Mutating an antibody Fv against Group-specific protein

The target is Group-specific protein: MRLEYRLNDEAKQYPALWNYADISVSEAVARMTCEYFIKEGDTYVVTATAMDPDRTAVLYVQKETFFDDPSEPTYSHIGFEIRELQGADSILIESKDVWNHEEILSSLHSDILYIQRNGMPMEFTLDSREIDEDRKCYVYYGKFTGEHR

The starting antibody is: VH: EVQLQESGPSLVKPSQTLSLTCSVTGDSRHFRLWSWIRKFPGNKLEYMGYISRKGNTFYHPSLKSRISITRDTSKNQHYLQLSSVTTEDTATYYCANLSNGYWGEGTLVTVSA VL: DIVLTQSPATLSVTPGDSVSLSCRASQSVSNRLHWYQQKSHESPRLLIKYANQLQSGIPSRFSGSGSGTDFTLSINSVETEDFGMYFCQQGLSEPVTFGGGTKLEIK

Predicted complex (target, then binder):
């Protein structure tokens, strides 16, 4: 299917910034789930999503200022990171490199994850999600609640 | 560009609740955490806590019994409440987004009879 | 809590001198250490993020180095506008903590 990122700028008639002519439905759903998009060193906030009549997935974005973290890993295929928000920073809790988007969709779309810590599934609640094309990964930001299953 | 501004009373009596408002102007949609920090006389900085975009909170353990941080997303404001204040709570209070280095101008709150 | 110890507490210098400010963490904070400047009656200003990343709009005479437990903020050729307080802050472990500060003052 086709997917476009369009600048949310009415004066410029919402120009397409990026287009992807032939992506899987799973990738389109994963991207449409993310509030943030990183490409070429820039961070964009997704302000709205739409499906055009020709079945193009559309993400309307605004450019934002964001600080880089030079120590962050890059992935070979499709990275998936779980990161805990702590005050000024995020802490990498878990990562994997997978072959297809289907392997991460249910986790990426969930408001609550259960993450194994010392053999115990600990509750982790969603804050936000991003796709980072520069690092080839999706990031699930959240916080442990202190509860377990 | 984003600006943060603290507002509230400058004088609070002991045992009362200190209530402050942080107003955020400009595009802050990339903020994930909204923090409160205070600076005591003598230049000691203390991180008080935060509220996340989804309403999850963290409070400094020494304040956990007396602190509440809340937000109103429709007004782009977040709030600090500190109950049962003493003269030791006299400080300059800042709201901040530490991830992006945004700080308000600070507001001095004096606790005295 | 991670304790950040800044030294010296006060540093008296003449404009044009080059100086180094130390921040030592009680346990490793990796590269999650940040430097702020705060002048009288102003809010803190972020100078350096992630130990060595100079922030936009900060003069190139400022630089940062270190990792783990020992960190340094360096100012080449101090200018009169640089006098004030300097704080380090760690963002690796909750709660976020700040150092006690170094006062940079005119000699």
């Amino acid at each position: 299917m086709r997917l476009e990122y369009r600048l949310n700028d009415e004066a410029k008639q919402y120009p397409a910034l990026w287009n992807y002519a032939d992506i899987s439905v799973s990738e389109a759903v994963a991207r449409m789930t993310c509030e943030y998009f990183i490409k070429e060193g820039d961070t964009y906030v997704v302000t709205a999503t739409a499906m055009d009549p020709d079945r193009t997935a559309v993400l309307y974005v605004q450019k934002e200022t964001f600080f880089d973290d030079p120590s962050e890993p890059t992935y070979s295929h499709i990275g998936f990171e779980i990161r805990e928000l702590q005050g000024a920073d995020s802490i990498l809790i878990e990562s994997k490199d997978v072959w297809n988007h289907e392997e991460i969709l249910s986790s990426l779309h969930s408001d609550i994850l259960y993450i194994q810590r010392n053999g115990m599934p600990m509750e982790f609640t969603l804050d936000s999600r991003e796709i980072d094309e520069d690092r080839k990964c999706y990031v699930y930001y959240g916080k442990f609640t202190g509860e377990h299953r | 560009e984003v600006q943060l501004q603290e507002s509230g009373p400058s004088l609070v009596k002991p045992s009362q609740t200190l209530s402050l408002t942080c107003s955020v102007t400009g595009d802050s949609r990339h903020f994930r955490l909204w923090s409160w920090i205070r600076k005591f006389p003598g230049n000691k900085l203390e991180y008080m806590g935060y509220i996340s975009r989804k309403g999850n909170t963290f409070y400094h353990p020494s304040l956990k019994s007396r602190i509440s941080i809340t937000r109103d997303t429709s007004k782009n404001q977040h709030y600090l409440q500190l109950s049962s204040v003493t003269t030791e709570d006299t400080a300059t209070y800042y709201c901040a987004n530490l991830s992006n280095g945004y700080w308000g101008e600070g507001t001095l709150v004096t606790v005295s009879a | 809590d991670i304790v950040l110890t800044q030294s010296p507490a006060t540093l008296s210098v003449t404009p044009g001198d080059s100086v180094s400010l130390s921040c030592r963490a009680s346990q490793s904070v990796s590269n999650r250490l940040h430097w702020y400047q705060q002048k009288s009656h102003e809010s803190p200003r972020l100078l350096i993020k992630y130990a060595n990343q100079l922030q936009s709009g900060i003069p190139s005479r400022f630089s940062g180095s270190g990792s783990g437990t020992d960190f340094t903020l360096s100012i080449n050729s101090v200018e009169t506008e640089d006098f004030g307080m300097y704080f380090c802050q760690q963002g690796l472990s909750e709660p976020v903590t700040f150092g006690g500060g170094t006062k940079l003052e005119i000699k």

The site spans a target loop from Leu85 to Ser90, strands carrying Asp127, Ser128, Glu130 and Lys143, and a patch around Tyr36, Gln62 and Glu64. Numbering is sequential along each chain. Antibody residues are marked heavy-chain or light-chain, and unmarked residues belong to the target. All structures and binding effects here are computed, and only experiments could confirm them.

The first mutant, heavy-chain F31I/light-chain E94D, is predicted to be beneficial. The shorter aspartate keeps the salt bridge to Lys143 and adds hydrogen bonds with Gln86 and the Gly87 backbone, suggesting a closer fit to the loop. The phenylalanine only grazes Tyr36, and the isoleucine makes no lasting contact. Both mutations carry forward into the parent, the best design so far.

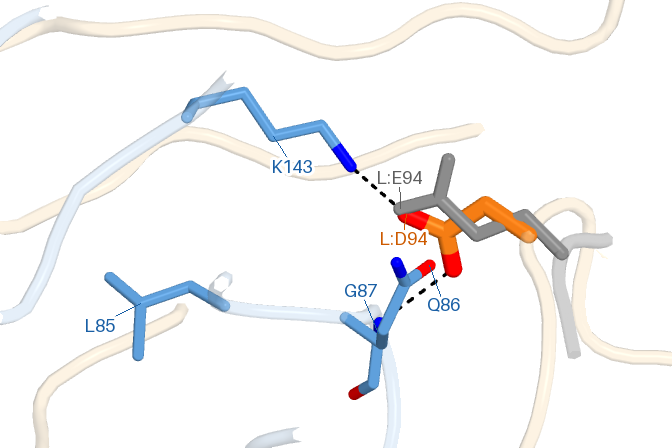
Light-chain E94D is shown near Gln86, Gly87 and Lys143, with the old side chain gray, the new one orange and the target blue. Here and below, any dashes link polar atoms that lie close in one sampled model; the text counts only contacts that most of the models share.

With heavy-chain R32K/K54Q and light-chain D94S, computed binding goes down sharply. In the parent, the arginine bonds to Ser128 and Glu130, the lysine rests against Asp127, and the aspartate pairs with Lys143. The mutant cannot be placed reliably, perhaps because two salt bridges are disturbed at once.

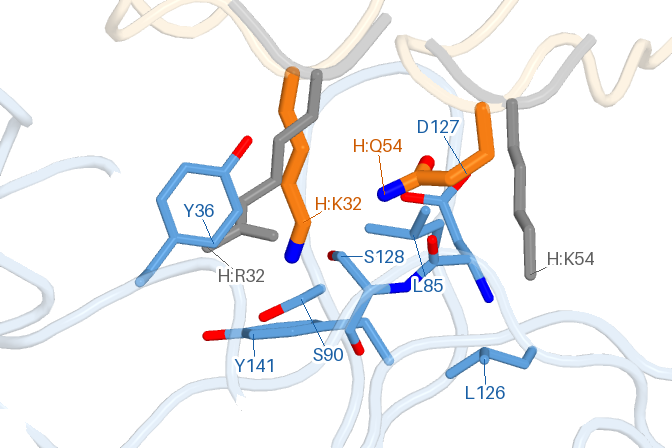
Heavy-chain R32K/K54Q is overlaid on the parent's pose near Tyr36, Asp127 and Ser128.

Heavy-chain D27E/S52N/N56R gives a large predicted loss. The parent's serine hydrogen-bonds to Asp127, with the asparagine nearby, so larger residues may crowd this spot. Glutamate also keeps a negative charge at a position close to Glu64. The mutant's own contacts remain uncertain.

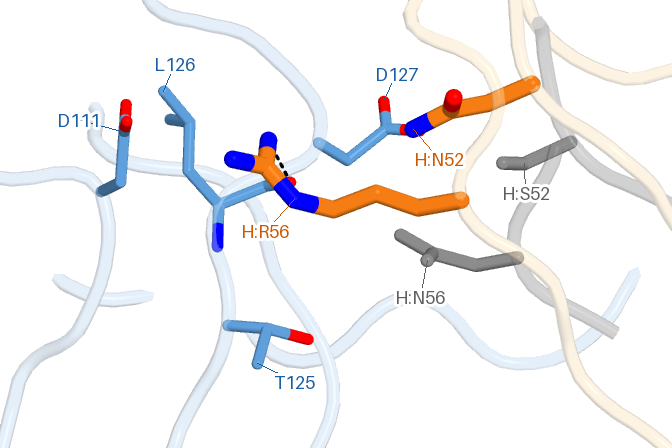
Heavy-chain S52N/N56R appears beside Thr125, Leu126 and Asp127.

Heavy-chain L33Y/R53Q with light-chain L92F is predicted to be strongly deleterious. Aromatic rings replace one leucine lying against Leu85 and Gly87 and another that brushes the same loop, while glutamine replaces an arginine bonded to Tyr36. No dependable structure emerges, so either bulk or the missing arginine could be responsible.

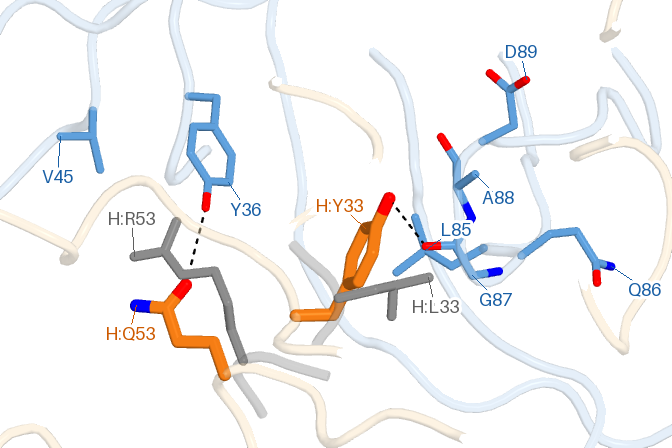
Heavy-chain L33Y/R53Q is drawn with Tyr36, Leu85 and Gly87.

For heavy-chain L98G/light-chain D94S, computed binding falls steeply. Glycine has no side chain to replace the leucine's contact with Ala88, and serine has no charge to offer Lys143. Both changes could loosen the hold around the loop, though the mutant's placement is unresolved.

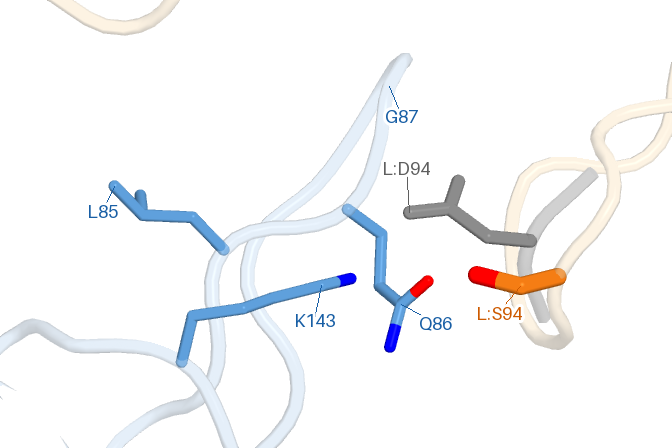
Light-chain D94S is laid onto the parent's pose by Gln86, Gly87 and Lys143.

Heavy-chain K54G/light-chain G91V brings a large predicted gain. Valine sits against Ala88, where glycine offered little, plausibly filling a small nonpolar gap. In the heavy chain, the lysine's packing against Asp127 gives way to a hydrogen bond from the glycine backbone. The first heavy-chain binding loop also gains hydrogen bonds to Glu64 and Thr65, although some contacts with Tyr36 and Leu85 disappear. The credit goes to the pair, and this mutant becomes the parent.

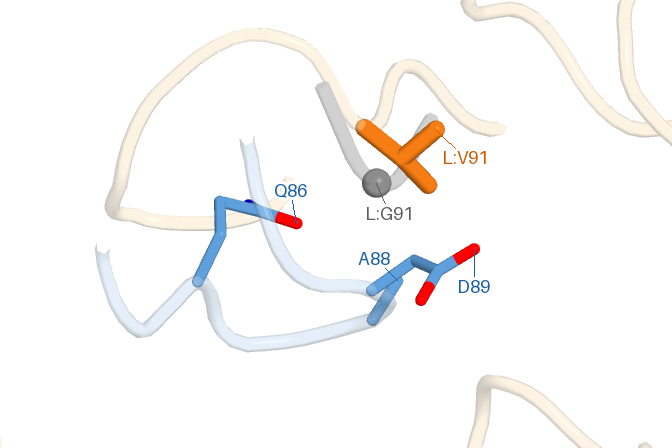
Light-chain G91V is shown with Gln86, Ala88 and Asp89.

A large predicted loss follows heavy-chain Y50L/R53L. In this parent, the tyrosine lies against Gly87, while the arginine hydrogen-bonds to Ser128 and forms a salt bridge with Glu130. Leucine can make neither polar interaction, which may be why the model finds no convincing arrangement.

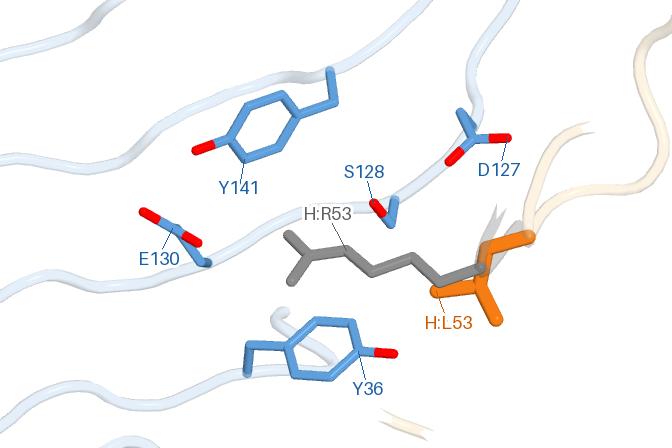
Heavy-chain R53L appears among Tyr36, Ser128 and Glu130.

Heavy-chain D27E/G54Y/N100R is predicted to be highly deleterious. The parent's aspartate bonds to Thr65, its glycine backbone bonds to Asp127, and its asparagine touches Phe66. Every replacement is larger, so crowding is plausible, but there is no reliable structure to show it.

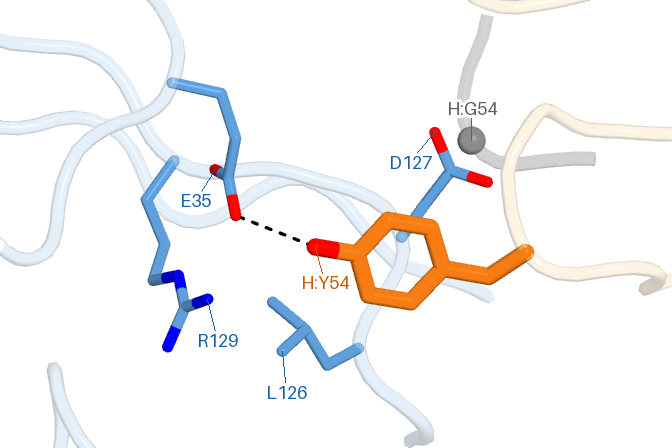
Heavy-chain G54Y is drawn near Leu126, Asp127 and Arg129.

Computed binding drops far below the parent's with heavy-chain R29Q/light-chain D94G. The arginine being replaced hydrogen-bonds to Gln62, and the aspartate to Gln86 and Gly87. The new contacts are unclear, but losing this aspartate again accompanies a loss, suggesting that it helps secure the loop.

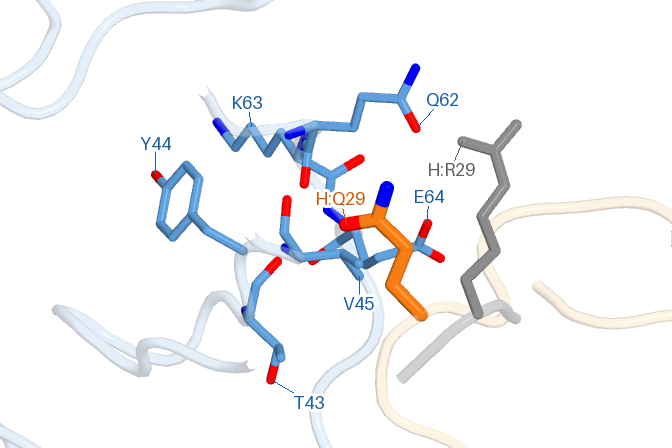
Heavy-chain R29Q is overlaid on the parent's pose beside Val45, Gln62 and Glu64.

With heavy-chain R29I/H30R/G101N, computed binding goes up. Heavy-chain Arg30 replaces a histidine lying against Thr43, Glu64 and Phe66, and takes over the Gln62 hydrogen bond from its neighbor. It also touches Val45 and bonds to Tyr36 through its backbone. Neither the new isoleucine nor the asparagine holds a steady contact. Nearby, heavy-chain Ser28 engages Glu64 and heavy-chain Ile31 meets Tyr36. Heavy-chain Asp27 loses its Thr65 backbone bond but also leaves Glu64, which may ease repulsion between the acids. All three mutations enter the parent.

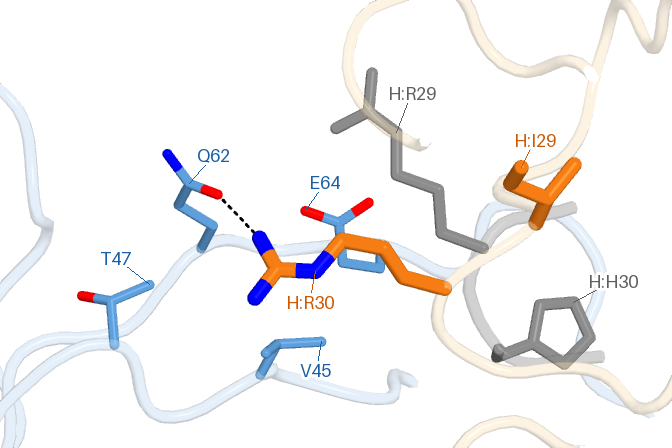
Heavy-chain R29I/H30R is shown near Val45, Gln62 and Glu64, with the previous binder laid onto the new pose.

Heavy-chain R53A/light-chain L92S produces a large predicted loss. Alanine gives up the arginine's bonds to Ser128 and Glu130 and its packing against Tyr36 and Tyr141. Heavy-chain Arg32 picks up Glu130 and Tyr141, apparently without making up the difference. The light-chain position only skims the target before and after, so the missing arginine is the likelier cause.

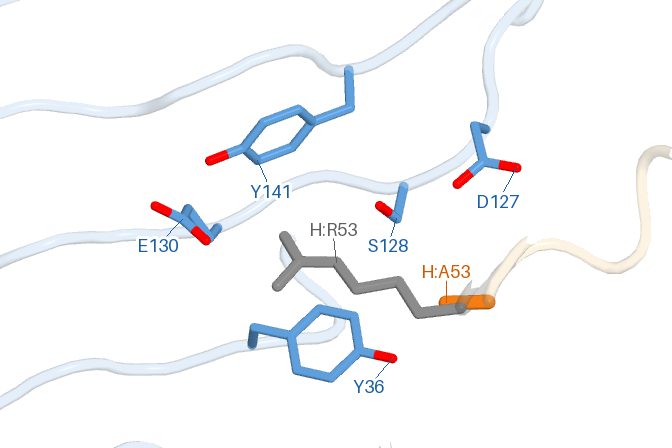
Heavy-chain R53A appears with Tyr36, Ser128, Glu130 and Tyr141.

Light-chain Y50D/V91S is predicted to be deleterious. A tyrosine that hydrogen-bonds to Asp89 becomes a negative charge beside that acid, which probably repels it. Serine still touches Ala88 but offers less nonpolar surface than valine. Light-chain Arg32 gains a salt bridge with Asp89 while losing its bond to Ser90.

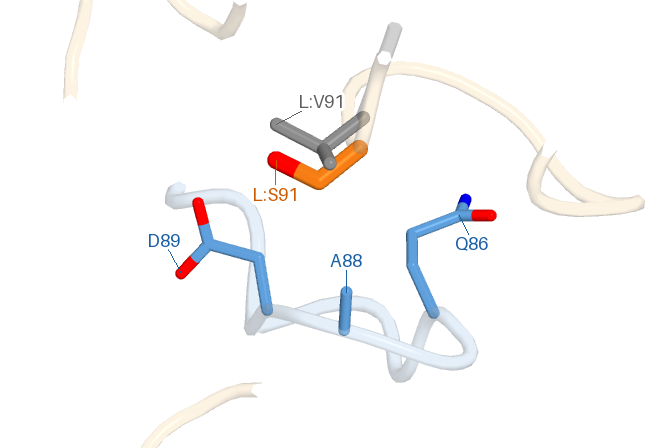
Light-chain V91S is drawn beside Gln86, Ala88 and Asp89.

Heavy-chain R30F/F58Y with light-chain Y50K sends computed binding sharply down. The antibody shifts, and the new phenylalanine lies against Tyr36, Thr43 and Glu64 without replacing the arginine's bond to Gln62. Lysine loses the tyrosine's bond to Asp89 and finds no steady partner, so an opposite charge does not guarantee a salt bridge. The heavy-chain F58Y position makes little contact either way.

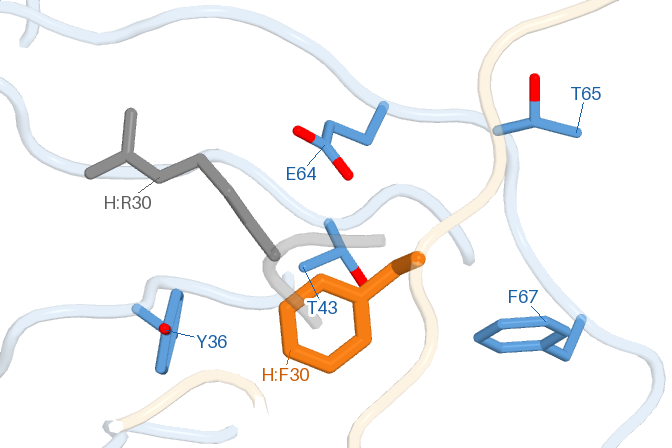
Heavy-chain R30F is shown by Tyr36, Thr43 and Glu64, with the parent laid onto the new pose.

The predicted loss for heavy-chain Y50W/R53P with light-chain R32S is large. In a shifted pose, tryptophan covers Gln86 as well as Leu85 and Gly87. However, proline abandons Ser128 and Glu130, and serine loses the backbone bonds to Asp89 and Ser90. Broader packing seems a poor exchange for two long hydrogen-bond donors.

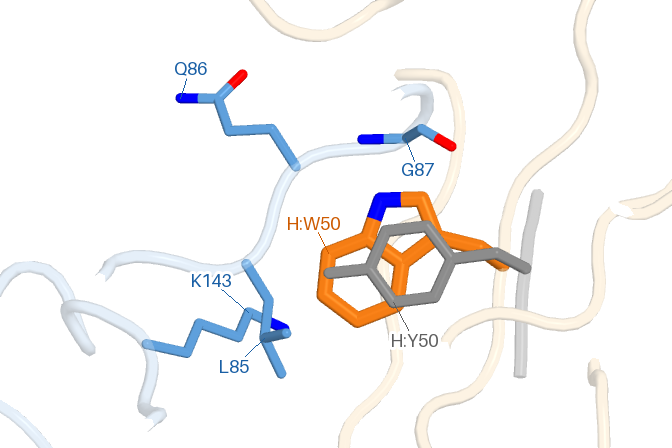
Heavy-chain Y50W appears alongside Leu85, Gln86 and Gly87.

Heavy-chain G54H/light-chain R32I is predicted to be severely deleterious. Histidine may disturb the glycine's close backbone approach to Asp127, and an isoleucine side chain cannot hydrogen-bond to Asp89 or Ser90. Both explanations rest on the parent, because the mutant's structure is uncertain.

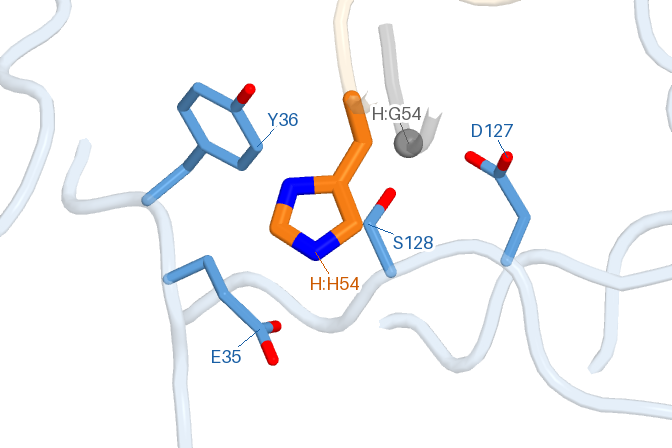
Heavy-chain G54H is drawn with Tyr36, Asp127 and Ser128.

With heavy-chain G26R/L98K, computed binding declines greatly. The glycine only brushes Phe66, whereas the leucine rests on Ala88. Burying a lysine charge at that nonpolar contact could be costly, although no trustworthy placement emerges to test the idea.

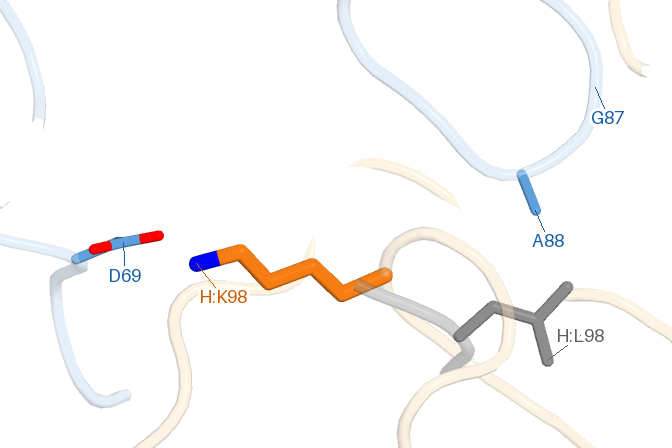
Heavy-chain L98K is shown near Asp69, Gly87 and Ala88.

The best design combines heavy-chain R29I/H30R/F31I/K54G/G101N with light-chain G91V/E94D. It shows a large predicted gain over the start, and its interface is modelled with confidence.

Its sequence is: VH: EVQLQESGPSLVKPSQTLSLTCSVTGDSIRIRLWSWIRKFPGNKLEYMGYISRGGNTFYHPSLKSRISITRDTSKNQHYLQLSSVTTEDTATYYCANLSNNYWGEGTLVTVSA VL: DIVLTQSPATLSVTPGDSVSLSCRASQSVSNRLHWYQQKSHESPRLLIKYANQLQSGIPSRFSGSGSGTDFTLSINSVETEDFGMYFCQQVLSDPVTFGGGTKLEIK

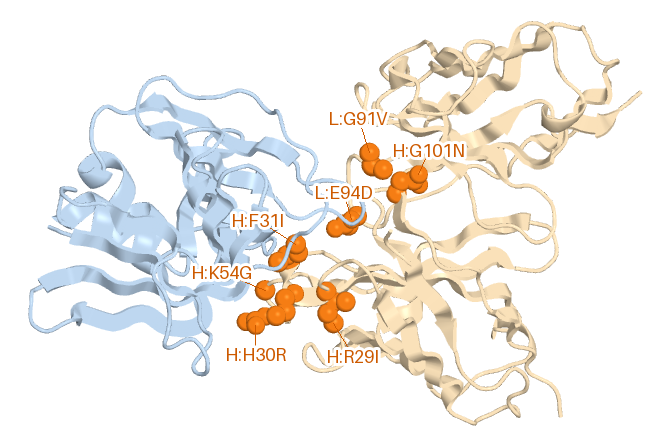
The whole complex is shown with the target pale blue, the antibody pale orange and the mutated side chains as orange spheres.

Because every mutant combines changes, preferences at single positions are inferences. Around Gly87 and Ala88, the predictions favor uncharged packing from heavy-chain Leu33, Tyr50 and Leu98 and light-chain Val91. Around that core they favor polar partners: light-chain Tyr50 and Arg32 for Asp89 and the adjoining backbone, and a short acid, light-chain Asp94, for Gln86 and Lys143.

On the strands, they favor heavy-chain Arg53 reaching Ser128 and Glu130, the small heavy-chain Ser52 and Gly54 beside Asp127, and heavy-chain Arg30 bonding to Gln62. They disfavor replacing heavy-chain Arg53, adding rings beside Asp127, placing a charge against Ala88, removing the acid that faces Lys143, and bringing a new acid up to Asp89.